Fitting a nanobody to a DUF2795 domain

A binding site that mixes nonpolar side chains with charged ones poses a chemical problem: the binder has to cover the greasy surface without stripping water from charges that it cannot pair. The target here, a DUF2795 domain-containing protein from Pseudonocardia, presented such a site. Its helices carried a tryptophan, an isoleucine and several alanines, with arginines and acidic residues close by.

Target sequence: MPEPSEGGRARRSVDRAPRSLHERLVDVLCDVRYPAERWEIIAGAAARGADRVTAYRLARLPYRTYPDLDAVLAGVFAAQPAMPTMPTMPTMPRPGRAGS

Starting nanobody (VHH) sequence: QVQLQESGGGLVQAGGSLRLSCAASGYTVSTGPTGWYRQAPGKEREFVAAILDEGGTDYADSVKGRFTISRDNAKNTVYLQMNSLKPEDTAVYYCAAILLRSGRLRLYWGQGTQVTVSS

Predicted complex (target, then binder):
């Protein structure tokens, strides 16, 4: 009947289409209070266990005060991704820029 | 495994200064963003300051110009220099780190150190 996994069925990722970046961002940022600094946004995402892709995109946010979630989302989607596909895990996540 | 130990809190007169320390283990402060939060009685925990792995810093508006975050990589320690202290700075101050672990962001907290600013 049911059996242990068929092993790496190549279609597994397709069967479980991931949520969009937008959906993941809304979910991990839902407890952030505004106005918020960049660190507060990333900390809020961390408190909800943001995944590596979401973390990388948030790390690219410019250093400034964000008045609401819409401003954060605009900042994420205005920033050009370094990788067109899912990024390879770097040694450490990088914040978006030096200094602030 | 990640551990954050705050020290340097205490009682100080308004206008005075204190330096808080956060000794970190289980990660390297030069590559792991580290910051400070505070919580006053009856209030929610609020952001104070953070230093990022590339050396950039963030401050809450209420502390800009009075507080300075820094780090000593040789001691794996982050500092919060607090000058011109006001009674409204009275709180428990917590060190926090944001690290990527097992494919997810994790937020780690220290135990806290009490700062009391008397009028």
């Amino acid at each position: 009947m049911p059996e242990p996994s068929e092993g790496g069925r190549a279609r597994r990722s397709v069967d479980r289409a991931p949520r969009s970046l937008h959906e993941r961002l809304v979910d991990v940022l839902c407890d952030v209070r505004y106005p918020a600094e960049r660190w507060e946004i990333i900390a809020g995402a961390a408190a909800r266990g943001a995944d590596r892709v979401t973390a990388y995109r948030l790390a690219r946010l410019p250093y400034r005060t964000y008045p609401d979630l819409d401003a954060v989302l605009a900042g994420v989607f205005a920033a050009q991704p370094a990788m067109p596909t899912m990024p390879t895990m770097p040694t450490m996540p990088r914040p978006g820029r030096a200094g602030s | 495994q990640v551990q954050l130990q705050e020290s340097g809190g205490g009682l100080v007169q308004a206008g005075g200064s204190l330096r808080l320390s956060c000794a970190a283990s289980g990660y390297t402060v030069s590559t792991g963003p580290t910051g400070w939060y505070r919580q006053a009685p009856g209030k929610e925990r609020e952001f104070v300051a953070a230093i990022l792995d590339e050396g950039g810093t963030d401050y809450a508006d209420s502390v800009k110009g009075r507080f300075t975050i820094s780090r000593d990589n040789a001691k794996n320690t982050v500092y919060l220099q607090m000058n011109s202290l006001k009674p409204e700075d009275t709180a428990v101050y917590y060190c926090a780190a944001i690290l990527l672990r097992s494919g997810r962001l994790r937020l780690y907290w220290g135990q806290g150190t009490q700062v009391t600013v008397s009028s």

Every verdict on binding came from a predicted interface, so structures and outcomes alike were computed rather than measured.

In the starting model, the binder's Pro33, Tyr37, Phe47, Ala50, Leu52, Asp58 and Ile98 gathered around target Trp39, while its CDR3 loop ran along the target from Ala46 to Ala55. This design served as the first running best, and each mutant was built on the running best and compared with it.

The first mutant carried D58E in CDR2. Asp58 had rested against target Trp39 and Tyr63 and hydrogen-bonded to the Trp39 backbone, close to the like charge of target Glu37. The mutant outperformed the start in silico and became the running best. Glu58 kept the backbone bond and remained near Glu37, but lost the packing. Its extra methylene may have allowed a more comfortable hydrogen bond in this setting, although the contacts did not clearly explain the gain.

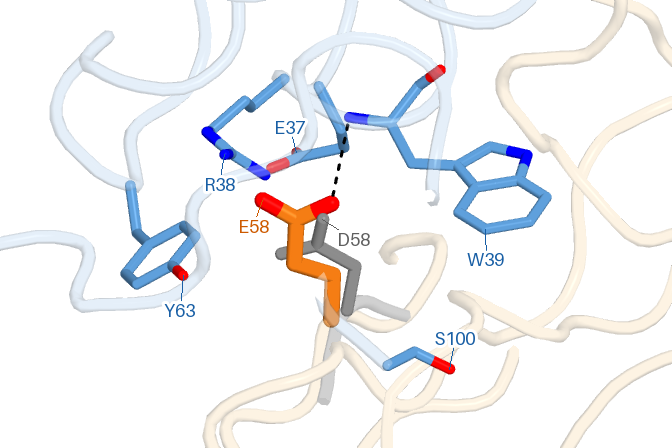
D58E is shown with target Glu37, Arg38, Trp39 and Tyr63, with the old side chain gray, the new one orange and target residues blue. The close-ups each come from a single predicted structure, whose polar contacts are dashed; the text counts only contacts that most of the models share.

G103D/L105V altered two CDR3 residues that made backbone-to-backbone hydrogen bonds, Gly103 with target Arg52 and Leu105 with target Ala50. The leucine also covered target Ala46, Ala50 and Ala55. The pair was predicted to be severely damaging, and no reliable pose emerged. Valine may have been too short for the alanine patch, or aspartate may have strained the loop, but the effects could not be separated.

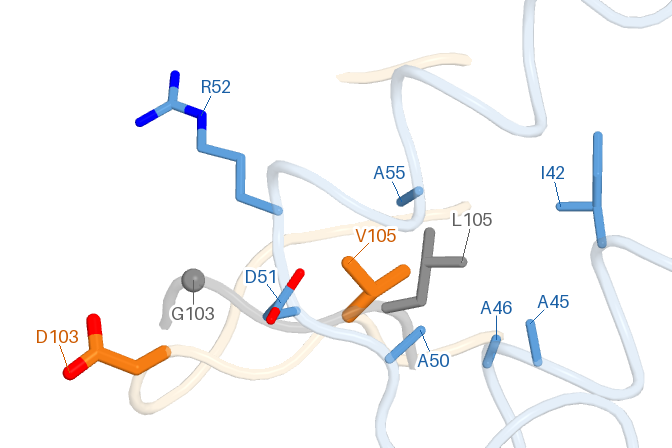
G103D/L105V is shown with target Ala46, Ala50, Asp51, Arg52 and Ala55.

I98S/L105Y changed the same leucine together with Ile98, which had nestled against target Trp39, Ile42 and Ala43. In silico this mutant fell far below the running best and could not be placed with confidence. Serine probably left a nonpolar surface poorly covered, while tyrosine may have been too bulky for the leucine's place.

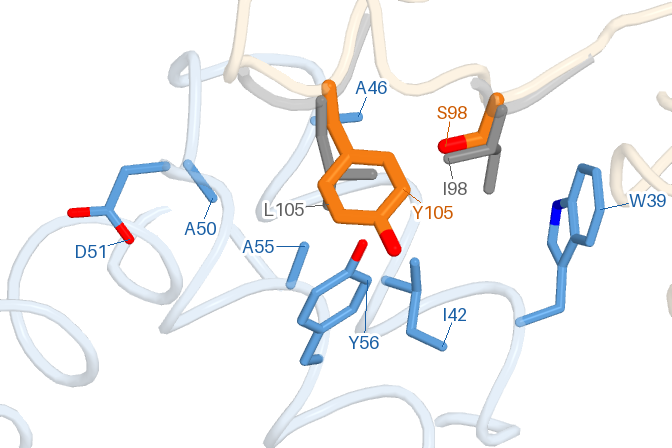
I98S/L105Y is laid onto the earlier pose, beside target Trp39, Ile42, Ala46, Ala50 and Ala55.

L105T changed only the leucine that lay over the three target alanines. It underperformed in silico. Thr105 kept the backbone pairing with target Ala50 and added a hydrogen bond to that backbone, but packed only against Ala46. The pose shifted, bringing new contacts that included a salt bridge from binder Glu58 to target Arg38. These gains apparently did not repay the loss of leucine's nonpolar reach.

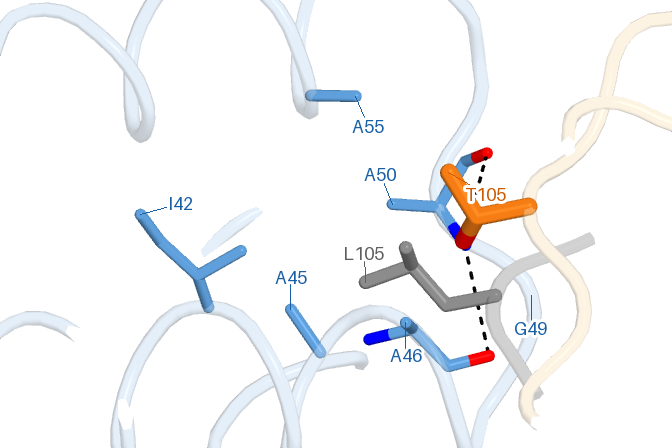
L105T is shown among target Ala46, Gly49, Ala50 and Ala55.

G103I put a branched side chain on the glycine whose backbone bonded to target Arg52. The edit was predicted to be damaging. That bond survived, but Ile103 gained no packing, and elsewhere binder Leu52 lost touch with target Trp39. Glycine adopts backbone angles that are difficult for isoleucine, so the loop may have been constrained for no return.

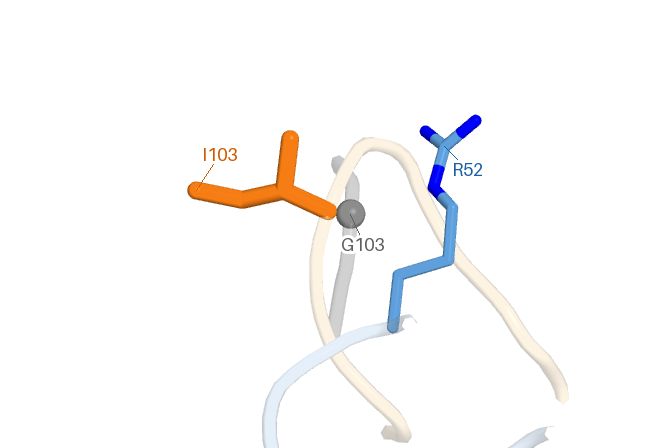
G103I is shown next to target Arg52.

In L52D/S102G, the CDR2 leucine had leaned on target Trp39 and Tyr63, whereas Ser102 in CDR3 had no lasting target contact. The mutant outperformed the running best by a wide margin in silico, and both edits were carried forward. Asp52 hydrogen-bonded to Tyr63, and Gly102 still had no steady partner. A carboxylate may have suited this polar edge of the site, and glycine may have eased the CDR3 turn, but neither edit was tested alone.

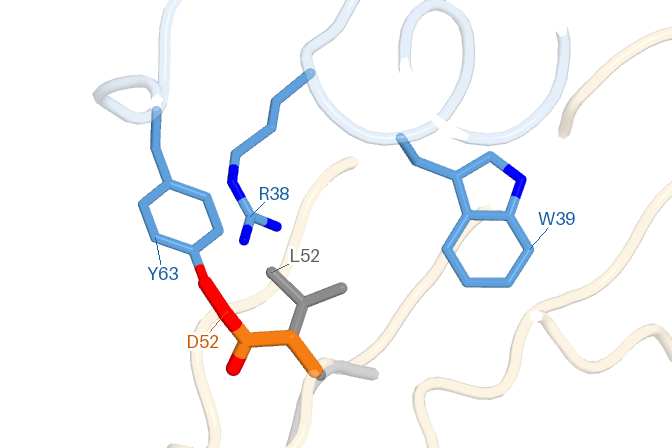
L52D is shown with target Arg38, Trp39 and Tyr63.

G35A added a methyl group to a CDR1 glycine that had only grazed target Trp39. The prediction was that this would be damaging. Ala35 packed against the tryptophan, and binder Leu105 gained packing on target Ala50, so the contacts alone did not explain the result. Possibly the methyl took up room that the indole ring needed to settle.

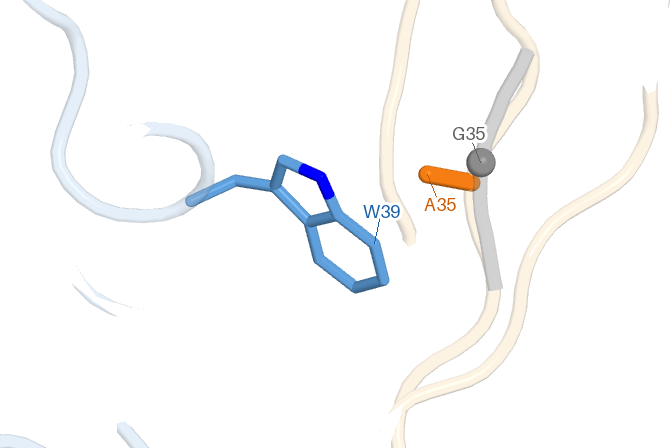
G35A is shown beside target Trp39.

R106I/L107D replaced two CDR3 residues at the fringe of the interface: Arg106 had brushed target Ala46, and Leu107 had brushed Ala43 and Ala46. The mutant underperformed badly in silico and gave no trustworthy pose. An aspartate facing alanines would have had nothing to compensate its charge, though the loss of the arginine could also have mattered.

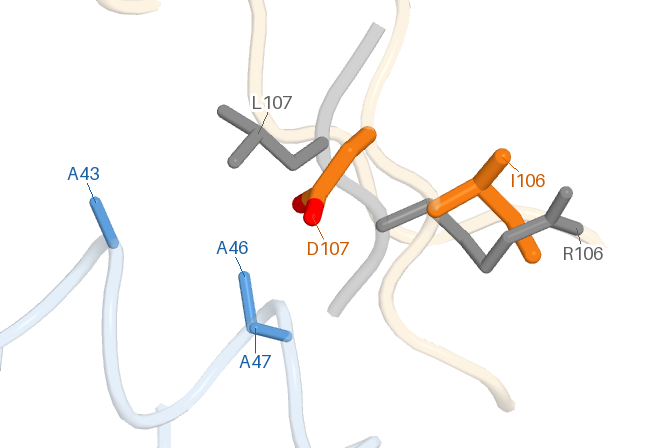
R106I/L107D is laid onto the earlier pose, near target Ala43, Ala46 and Ala47.

G35A/D53S again replaced the glycine skimming target Trp39, now along with Asp53, a CDR2 residue without a steady partner. Relative to the running best, it underperformed in silico. Ala35 again pressed on Trp39, Ser53 found no stable contact, and the pose moved. The alanine had been unfavorable alone and could have accounted for this result too.

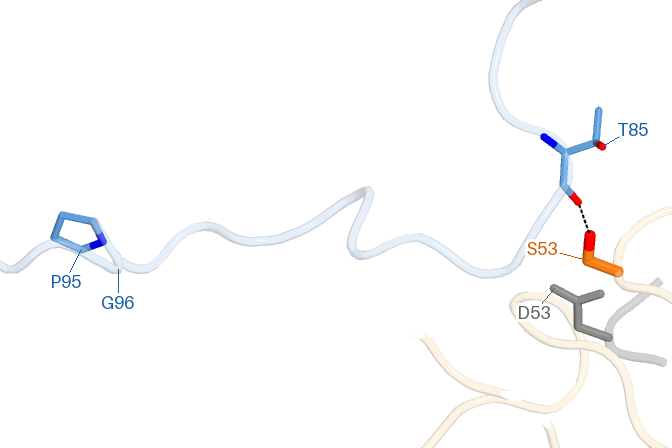
D53S is shown with target Thr85, Pro95 and Gly96.

P33L/R104W touched two parts of the site. Pro33 in CDR1 had lain against target Trp39, and Arg104 in CDR3 had rested on target Gly49 and hydrogen-bonded to its backbone. The combination was predicted to be highly damaging. In a shifted pose, Leu33 reached target Trp39 and Ile42, while Trp104 spread over target Gly49, Ala50 and Asp51 without the hydrogen bond. The lost bond or the bulk of either replacement may have outweighed the wider contact.

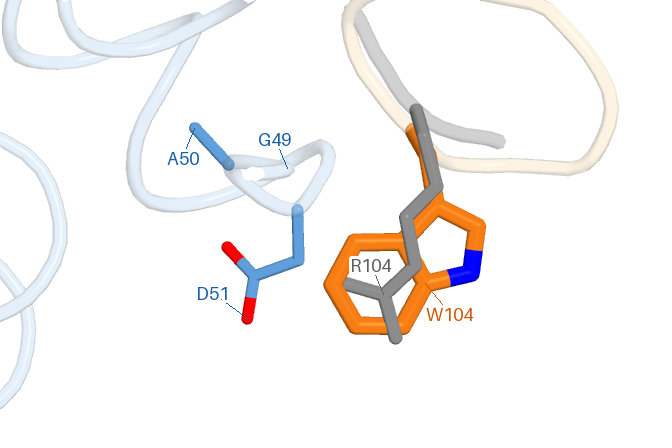
R104W is shown against target Gly49, Ala50 and Asp51.

P33Y/R106F put aromatic rings in place of the proline on target Trp39 and the arginine in light contact with target Ala46. In silico, the mutant underperformed. Tyr33 packed against target Arg38 and Trp39 and hydrogen-bonded to Arg38, and binder Leu100 picked up target Tyr56, but Phe106 still only grazed Ala46. The contacts offered no clear cause; crowding near Trp39 and a largely unburied phenyl ring were both possibilities.

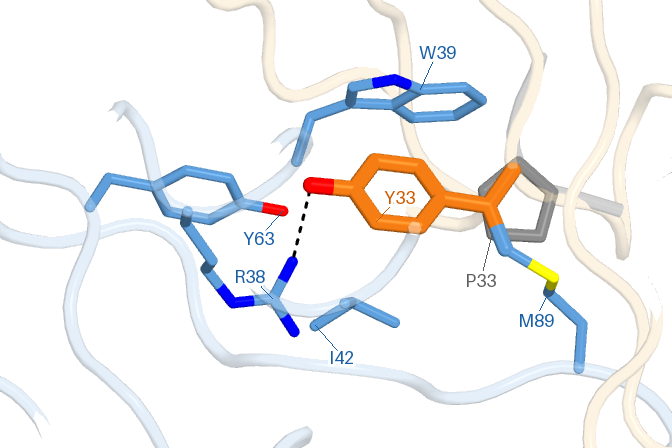
P33Y is shown with the old binder laid onto the new pose, near target Arg38, Trp39, Ile42 and Tyr63.

E58D/I98L made two conservative edits. By now Glu58 bonded to the backbones of target Arg38 and Trp39 and lay against both residues and Tyr63, while Ile98 still met target Trp39, Ile42 and Ala43. The pair was predicted to be very damaging, leaving no dependable model of the complex. Leucine branches farther from the backbone than isoleucine and may have fitted poorly, although the shorter acid could have contributed.

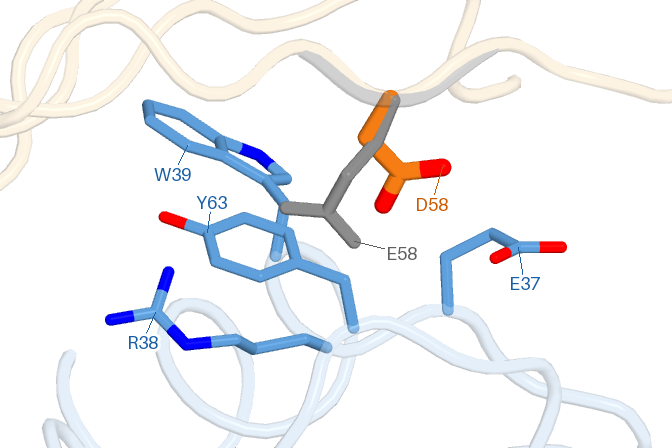
E58D is laid onto the earlier pose, with target Glu37, Arg38, Trp39 and Tyr63.

I98V removed a single carbon from the isoleucine at target Trp39, Ile42 and Ala43. This mutant greatly underperformed the running best in silico. Val98 retained those partners and added target Ala46, and binder Leu105 and Leu107 also gained packing, so no missing contact explained the drop. Isoleucine probably filled the space more snugly, since touching the same neighbors does not guarantee the same fit.

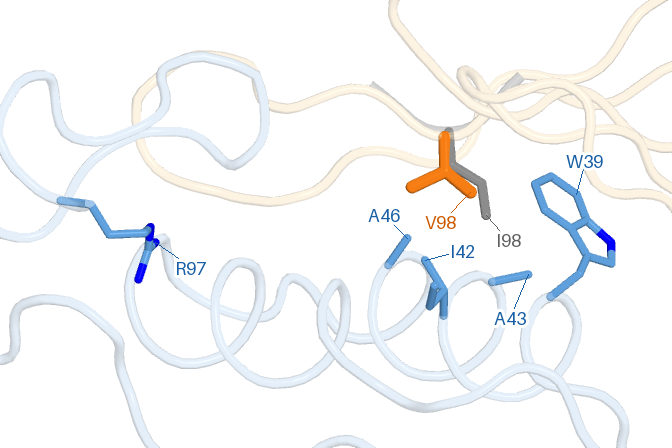
I98V is shown among target Trp39, Ile42, Ala43 and Ala46.

D52L/R101H exchanged the aspartate bonded to target Tyr63 and a CDR3 arginine with no persistent contact. The result was predicted to be damaging. Leu52 returned to packing against target Trp39 and Tyr63, and binder Glu54 took up a hydrogen bond to Tyr63. This strengthened the inference that position 52 preferred aspartate, though His101, also without a steady partner, could have acted through the loop.

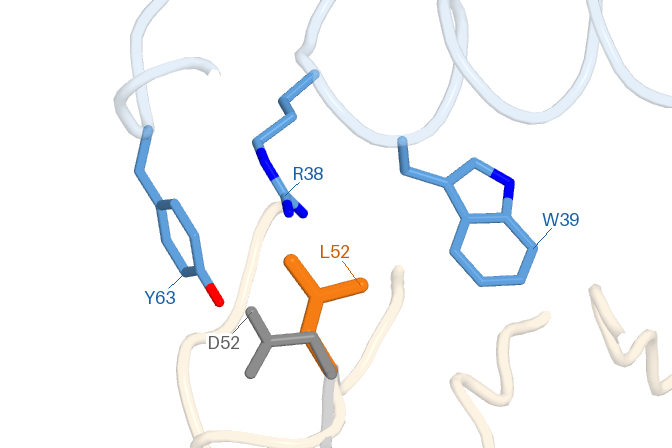
D52L is shown beside target Arg38, Trp39 and Tyr63.

D52I/L105W replaced that same hydrogen-bonding aspartate, along with the leucine that covered target Ala46 and Ala55 and paired with the backbone of target Ala50. It underperformed heavily in silico, and its pose was too uncertain to interpret. Isoleucine could not supply the side-chain bond to Tyr63, and tryptophan may have overfilled the alanine patch.

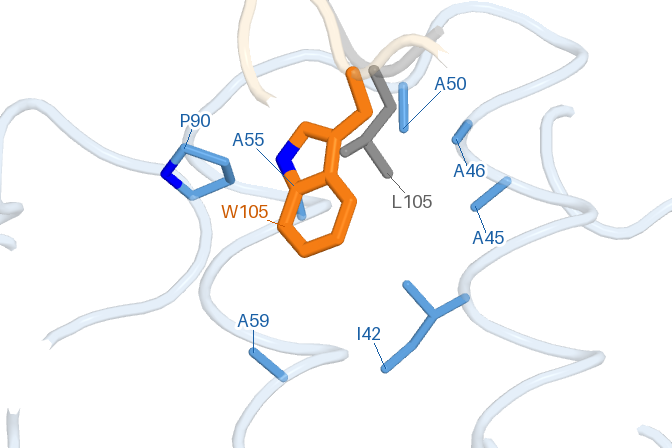
L105W is shown with target Ile42, Ala46, Ala50 and Ala55.

P33S/L100F changed the proline against target Trp39 and the CDR3 leucine against target Arg52. The pair was predicted to be advantageous and became the running best. Ser33 hydrogen-bonded to Trp39, and Phe100 lay against Arg52. As the pose shifted, binder Glu44 and Arg45 made new contacts with target Arg33, and Leu105 packed against target Ala50, while binder Tyr37 and Gly103 lost their hydrogen bonds. A small polar group beside the indole and a flat ring against arginine were both plausible gains, but their shares were unknown.

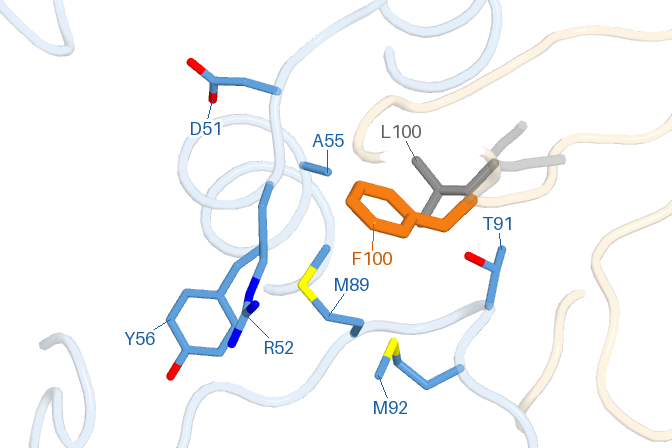
L100F is shown with target Asp51, Arg52, Ala55 and Tyr56.

E58D, now alone, shortened the glutamate that held the backbones of target Arg38 and Trp39 and touched Tyr63. It was predicted to be tolerated, with essentially no change, and Glu58 was retained. Asp58 kept the bond to the Trp39 backbone and packed against target Glu37 and Trp39. Glutamate's earlier advantage therefore seemed to depend on the surrounding residues.

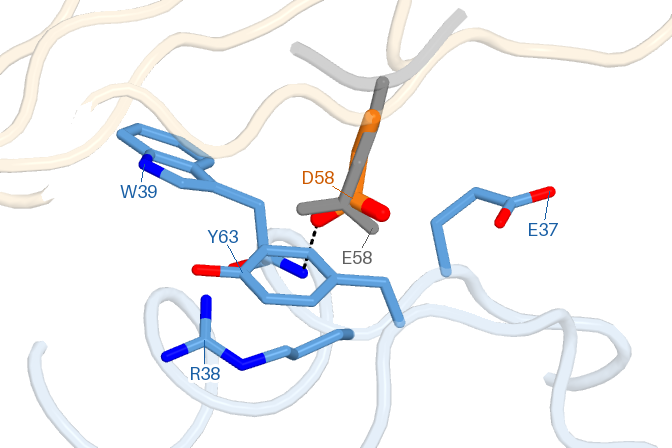
E58D is shown near target Glu37, Arg38, Trp39 and Tyr63.

E54D/F100W altered a CDR2 glutamate in faint contact with target Tyr63 and the phenylalanine on target Arg52. The mutant underperformed in silico. Asp54 only brushed target Tyr63 and Gly96, while Trp100 extended across target Asp51, Arg52, Met92 and Pro93. The larger ring may have been harder to seat, but the contacts did not settle which edit was responsible.

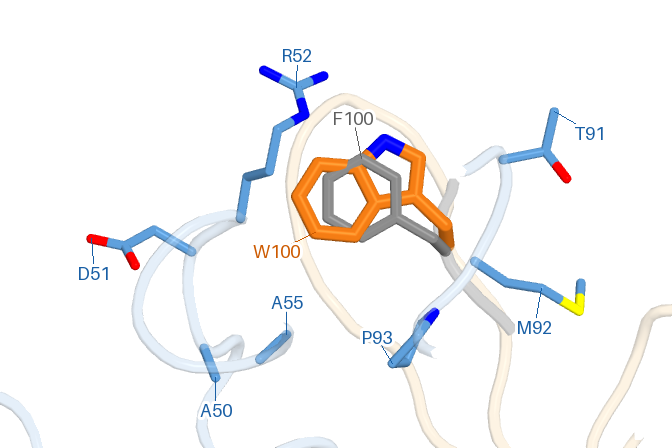
F100W is shown with target Asp51, Arg52, Met92 and Pro93.

The best design overall carried P33S/L52D/D58E/L100F/S102G. It far outperformed the start in silico, and its interface was predicted with confidence.

Final sequence: QVQLQESGGGLVQAGGSLRLSCAASGYTVSTGSTGWYRQAPGKEREFVAAIDDEGGTEYADSVKGRFTISRDNAKNTVYLQMNSLKPEDTAVYYCAAILFRGGRLRLYWGQGTQVTVSS

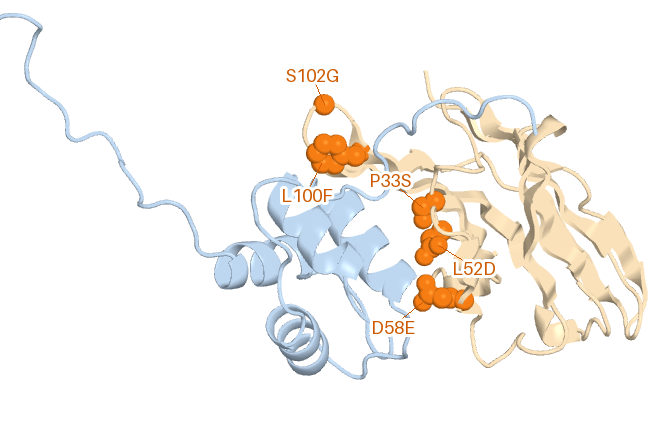
The whole final complex is shown with the target pale blue, the binder pale orange and the side chains that differ from the start as orange spheres.

Taken together, the predictions favored a binder that enclosed target Trp39 without crowding it. Binder Tyr37, Phe47 and Ala50, which were never varied, lined this enclosure, and glycine did better than alanine at position 35. Position 98 called for isoleucine, with even valine costing a great deal. At position 33, the better designs had compact serine or proline rather than leucine or tyrosine, always in comparisons involving a second edit.

Along CDR3, the models favored Leu105 over the target's alanines, with its backbone bonded to target Ala50, and glycine at position 103. Phe100 against target Arg52, Gly102, Arg104 and the nonpolar Leu107 had support only from paired edits. At the polar edge, the preferred design used Asp52 to engage target Tyr63 and form a salt bridge with Arg38, and either acid at position 58 could hold the Trp39 backbone. The changes to avoid, by these predictions, were reshaping Ile98 or Leu105, placing charge against the alanine patch, and adding bulk merely to touch more of the target.